The starting design is a 75-residue helical minibinder that lays its first and third helices against a GrpB family protein from Chloroflexi bacterium RBG_13_46_14.

Target: MLVDYDPAWPDRFDEMAAWLRNTISPEIALRIEHYGSTAISGLPAKPIIDILMEVPSFYEARRNLIPLFNKPECEYWWYDEHMVFIIRDKSMGVRTHHIHVAPKDHRVWEGLAFRDYLRTHPGEAQRYAALKHELAELHGNDREAYTDLKTDFVREITDKALQHHG

Starting design: MTREELRDNAEFSVEAINQVLVELRAALAAAEAGTSEIARESGITNGSHVITVRGFIARKEKYRAKYLAILEKLQ

Backbone model:
Amino acid sequence: MLVDYDPAWPDRFDEMAAWLRNTISPEIALRIEHYGSTAISGLPAKPIIDILMEVPSFYEARRNLIPLFNKPECEYWWYDEHMVFIIRDKSMGVRTHHIHVAPKDHRVWEGLAFRDYLRTHPGEAQRYAALKHELAELHGNDREAYTDLKTDFVREITDKALQHHG
Amino acid sequence: MTREELRDNAEFSVEAINQVLVELRAALAAAEAGTSEIARESGITNGSHVITVRGFIARKEKYRAKYLAILEKLQ
């Protein structure tokens, strides 16, 4: 469910990031970033905090993180060539966080370029918000067409963001 | 992932899920009996907690089935 931007979302990220840094060895939990739409001020999103955490390797991440998150309210899945931990509220079972895990050079890190670009280009962030609102109102074939437009938008913005660095 | 990494990931995950399912089935039994400490401490009814725990069990079994299907494909 899409909701208006909540200024508490950075605080929810900070809380989980602090827990990760205090619980996981600094040799394993390297970079921790607020990721996804909740990391862009003013942007409507599902109220699920996406986090991207750098690890030295998937091998070490499996050994150190799967046991740590082996709880009733957590799921682990290999998704789109990287690890994802789904964190749920223990009482209600509603998703609260997605922790994305990958080594330094993994393509998933391109998502930060997308985030940074939208943070400094509010006109494009407004275009993205409009696509999200339209998608939330659609069903069937119309929803598929708008999903493709959203995917194309993300690719377009990410490509623009990466042109300065590579 | 390589074929060996996929097998290792799935086997490790099935074992981890099996361990949590033991805990969840015990929690379900307590809630069904009206004696759940988690329900009491959370301020919810045992009946409400049964629904939540059944949801967690169903999700764990769904992921376990996905991992087992991967292992079957790799044989």

Binder helix 1 runs from the target's helical I66 and P67 to its loop at N70–P72. Helix 3 spans the target's C74–W77 strand and a second loop at K90–G93. All structures here are computed, as is every verdict on binding; nothing is measured.

## Step 1: L24I and K60M

With L24I and K60M, the design is predicted to bind much more weakly. At the start, binder L24 and K60 rest against target P72, and K60 hydrogen-bonds to the backbone of target K71 and C74. Methionine cannot donate those bonds, a plausible cause, but the variant has no reliable modelled placement to check. Neither substitution is kept.

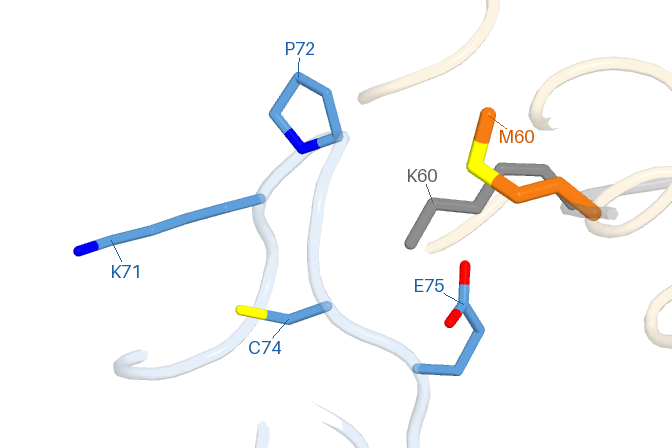
K60M laid onto the earlier design's pose, with the old side chain gray, the new one orange, and target K71, P72, C74 and E75 blue. Only one of the repeated predictions is pictured each time, with dashes for its possible hydrogen bonds; the text goes by what most predictions agree on, which may be fewer bonds.

## Step 2: S13L, L24M and Y63K

Together, S13L, L24M and Y63K are predicted to bind far more tightly, giving the best design so far. On helix 1, serine only grazes target I66 and Y76, whereas leucine settles against both, probably burying hydrophobic surface. Binder M24 still covers target P72. On helix 3, tyrosine lies against target E75 and W77; lysine keeps the W77 contact and hydrogen-bonds to the target's Y76 backbone. Credit cannot be divided, and all three carry forward.

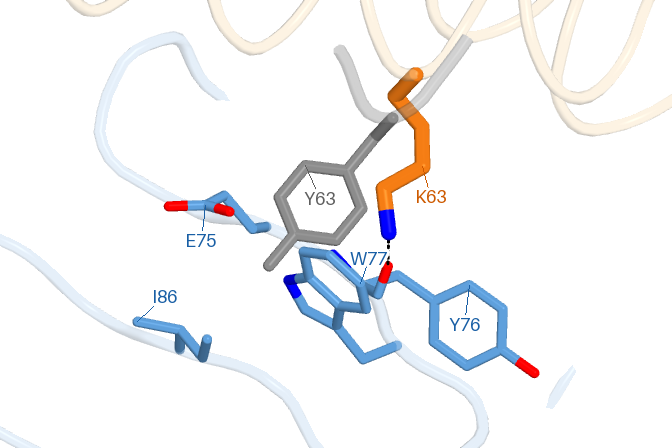
Y63K beside target E75, Y76, W77 and I86.

## Step 3: L13F and V20F

L13F and V20F make predicted binding much weaker and are dropped. Binder L13 fits against target I66 and Y76, and binder V20 against target N70–P72. Aromatic rings may be too bulky here, although the variant's pose is too uncertain to show it.

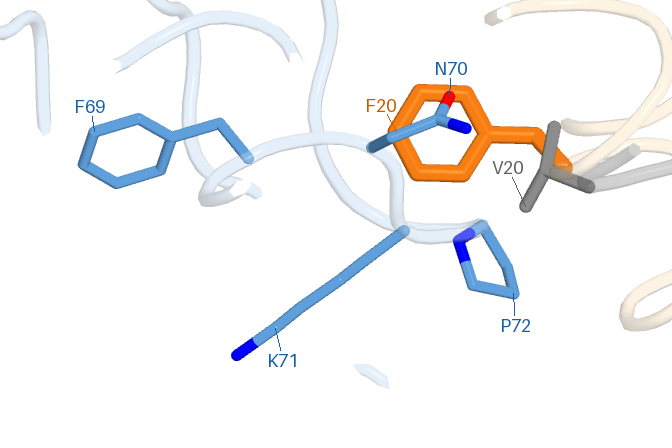
V20F laid onto the earlier design's pose, near target F69, N70, K71 and P72.

## Step 4: I38M, K60M and Y67N

The combination of I38M, K60M and Y67N is predicted to bind far more weakly. Beforehand, I38 on binder helix 2 meets target K90 and S91, while binder Y67 only brushes target Y76. No dependable pose emerges. K60M is shared with step 1, which casts suspicion on losing lysine's backbone bonds without proving it.

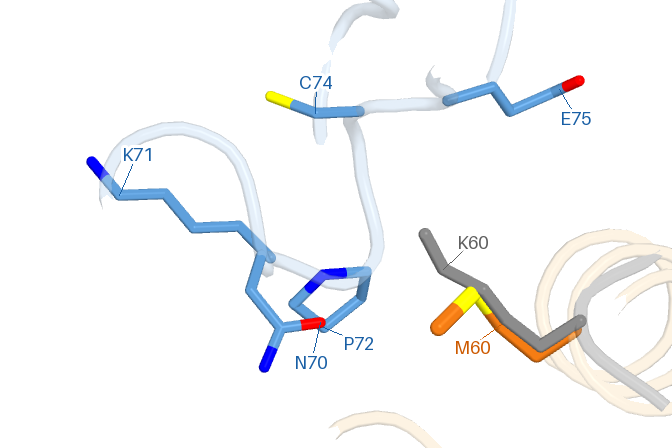
K60M near target N70, K71, P72, C74 and E75.

## Step 5: A16P and Q19N

A16P with Q19N is predicted to bind more weakly. Binder position 16 keeps its backbone hydrogen bond to target N70, while the shorter side chain at 19 loses a marginal contact there. That explains little; proline may also strain helix 1.

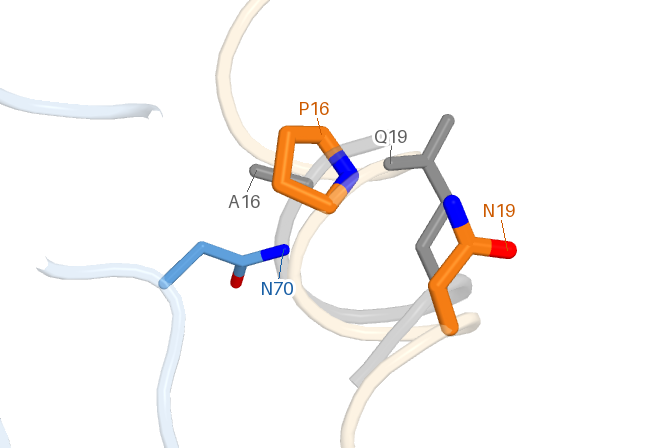
A16P and Q19N beside target N70.

## Step 6: F12H and S42K

After F12H and S42K, predicted binding is much weaker. Binder F12 covers target I66 and P67, but the more polar histidine scarcely reaches P67, probably leaving this hydrophobic patch exposed. Binder K42 gains contact with target S91, yet binder H49 loses its hydrogen bond there, so either substitution could contribute.

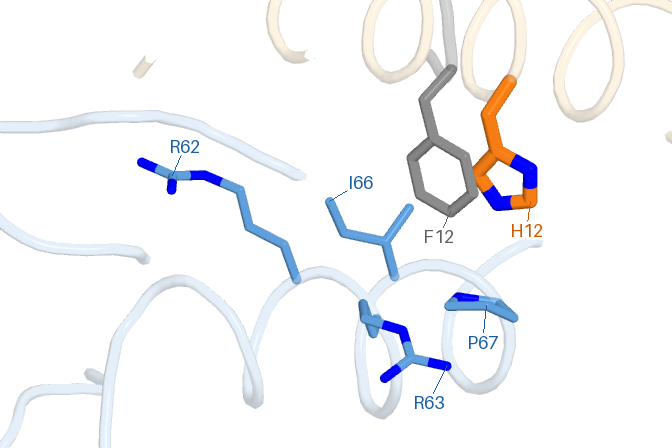
F12H with target R62, R63, I66 and P67.

## Step 7: V20D and M24L

A variant carrying V20D and M24L is expected to bind more weakly. Leucine, like methionine, touches target P72. Aspartate retains target K71 and P72 but loses N70, and binder A16's bond to N70 also disappears. Placing a charge in this close-fitting spot is probably costly.

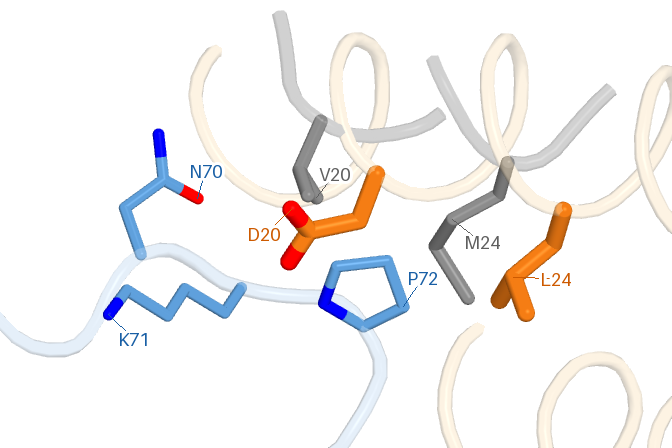
V20D and M24L against target N70, K71 and P72.

## Step 8: T52N and F56T

T52N and F56T yield a design predicted to bind far more weakly. Binder T52 hydrogen-bonds to the target backbone at S91, and asparagine adds K90 and G93. However, binder F56 nestles among target P72, E73, R88, K90 and G93, whereas threonine merely skims P72. The added bonds apparently cannot replace a ring bridging both loops.

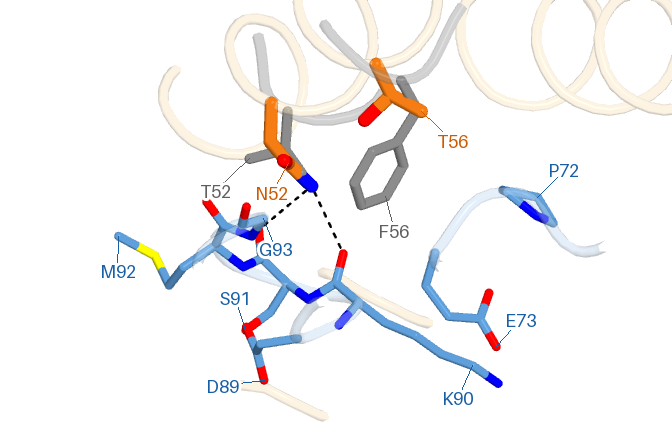
T52N and F56T among target P72, E73 and D89–G93.

## Step 9: I17Q and V20I

With I17Q and V20I, computed binding weakens sharply. Binder position 17 stays at the fringe of target N70, and isoleucine meets the same target residues as valine, though binder E23 loses target P72. These contacts do not explain so large a drop.

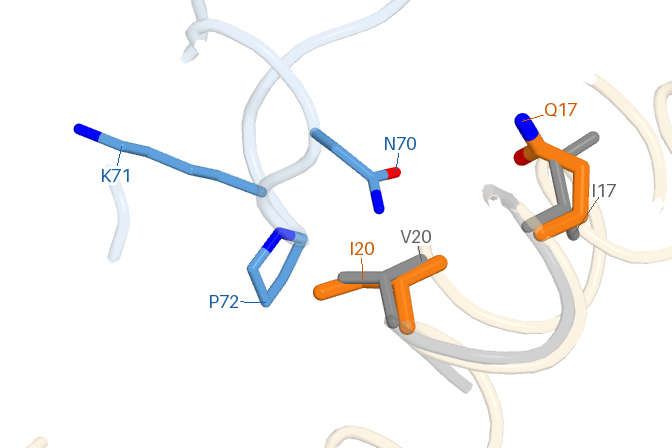
V20I and I17Q near target N70, K71 and P72.

## Step 10: M24L and K63R

Pairing M24L with K63R gives a design predicted to bind more tightly, and both carry forward into the best design so far. The restored leucine stays on target P72. Arginine, like lysine, bonds to the target's Y76 backbone and lies against W77. Its flat guanidinium group may suit tryptophan's ring better, but the contacts do not show which substitution helps.

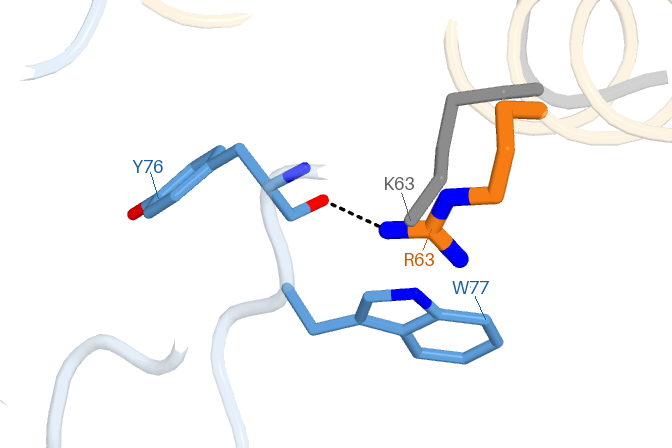
K63R beside target Y76 and W77.

## Step 11: A16S and F56W

A16S plus F56W is predicted to bind much more weakly than the best design so far. Serine preserves the backbone bond to target N70. Tryptophan trades target R88 for P72, while binder E23 loses target P72 and binder H49 loses target S91. The larger ring may be prying neighbouring contacts apart.

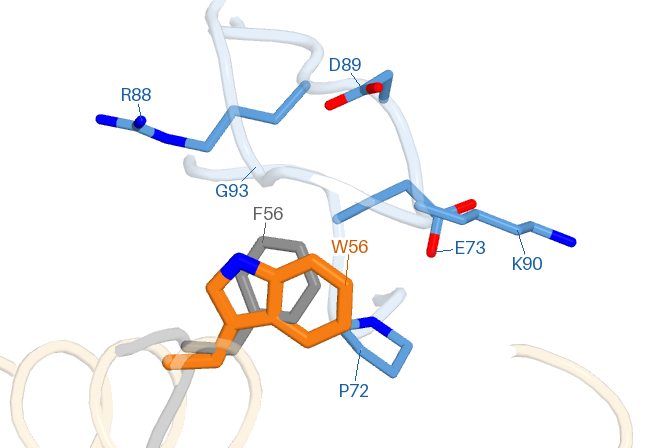
F56W among target P72, E73, R88, D89, K90 and G93.

## Step 12: F56V, R59H and K60N

F56V, R59H and K60N, all on helix 3, greatly weaken predicted binding. Valine gives up the ring's contacts and meets only target M92. Histidine replaces binder R59's salt bridge to target E75 with a hydrogen bond, and asparagine makes no lasting contact. The binder shifts, plausibly because these shorter side chains no longer anchor it.

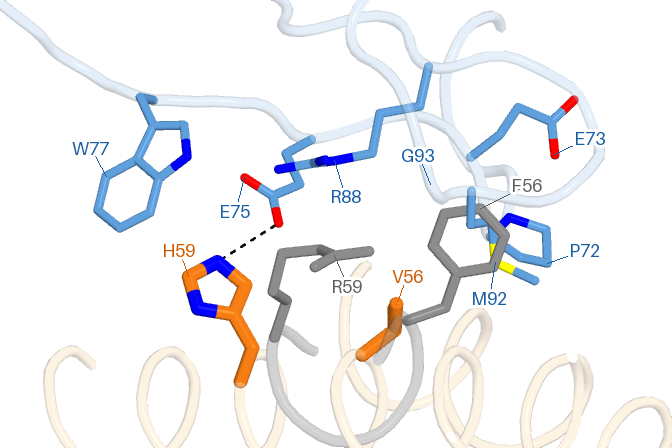
F56V and R59H with target P72, E73, E75, W77, R88, M92 and G93.

## Step 13: A16S, R59H and K60R

With A16S, R59H and K60R, the design is expected to bind far more weakly. Binder S16 and R60 preserve their predecessors' hydrogen bonds, but R60 leaves target P72 and histidine again forfeits the salt bridge. Binder F56 also loses target E73 and K90, suggesting that helix 3 sits less snugly.

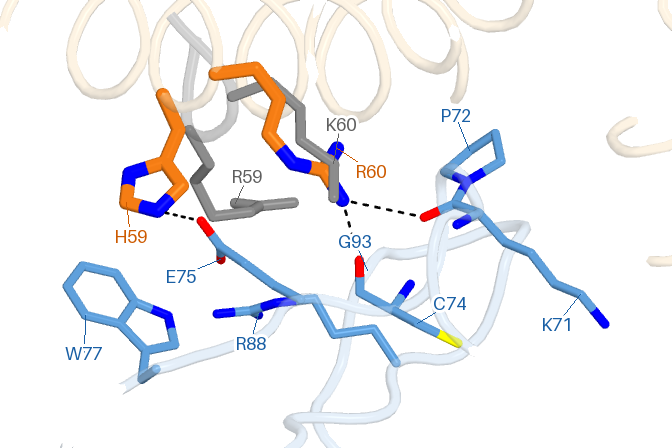
K60R and R59H near target K71, P72, C74, E75 and R88.

## Step 14: R59H and K60R

R59H and K60R alone are predicted to bind much more weakly, so the previous loss does not require A16S. Binder R60 forms a salt bridge with target E75 and keeps the C74 bond, but gives up K71 and P72. Binder F56 again loses target E73 and K90. New charge pairing seems unable to compensate for the poorer fit.

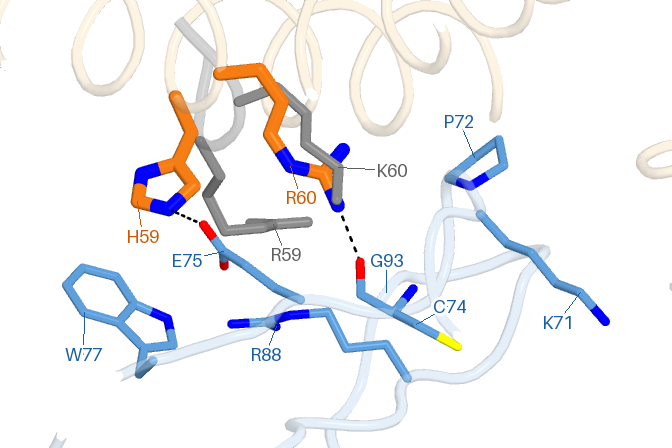
K60R and R59H beside target K71, P72, C74, E75 and W77.

## Step 15: F12M, I17V and R59L

F12M, I17V and R59L leave predicted binding far weaker. Methionine keeps target I66 but loses P67, and binder position 17 remains peripheral. Leucine avoids arginine's like-charge encounter with target R88 but cannot pair with target E75. Binder R63 gains a salt bridge to E75 while losing its bond to target Y76. Positions 12 and 59 are both plausible causes.

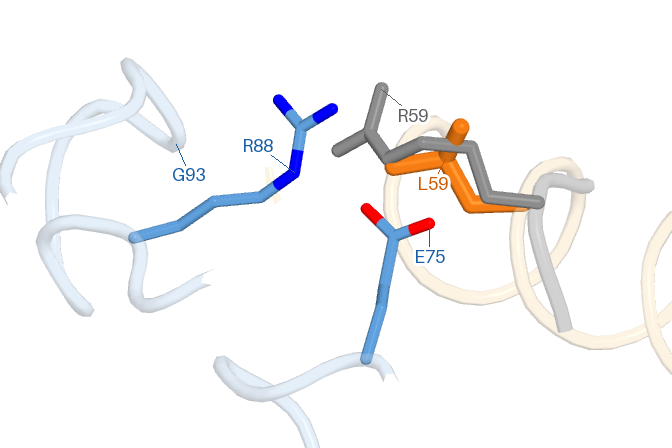
R59L with target E75, R88 and G93.

## What this target wants

The best design overall comes from step 10. It differs from the start by S13L and Y63R and is predicted to bind far more tightly, with a confidently modelled interface.

Final design: MTREELRDNAEFLVEAINQVLVELRAALAAAEAGTSEIARESGITNGSHVITVRGFIARKEKRRAKYLAILEKLQ

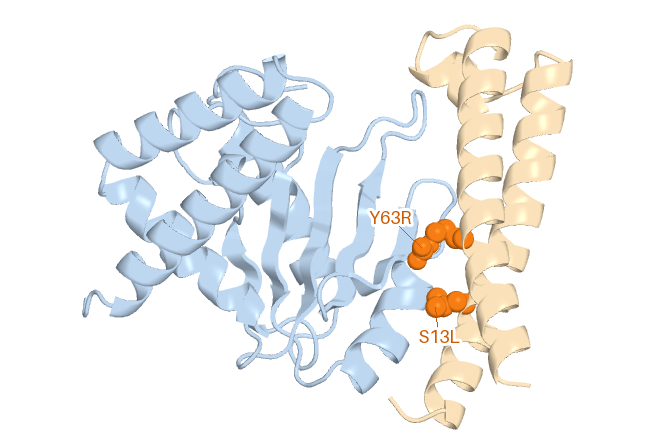
The final complex, with the target pale blue, the binder pale orange, and side chains that differ from the start as orange spheres.

Because substitutions come in groups, preferences at single positions are inferences. On binder helix 1, the predictions favor well-sized hydrophobic side chains: F12 and L13 over target I66, P67 and Y76, compact V20 against target N70–P72, and L24 on target P72.

On binder helix 3, they favor phenylalanine at 56 between the target's loops, supported by H49 and T52 bonding to the target's S91 backbone. Long, positively charged side chains complete the interface: binder R59 pairs with target E75, binder K60 bonds to the target's K71 and C74 backbone, and binder R63 engages target Y76 and W77.

The predictions argue against proline at binder position 16, charge or extra bulk at 20, replacing the phenylalanine at 12 or 56, and exchanging R59 or K60, even when new polar contacts appear in return.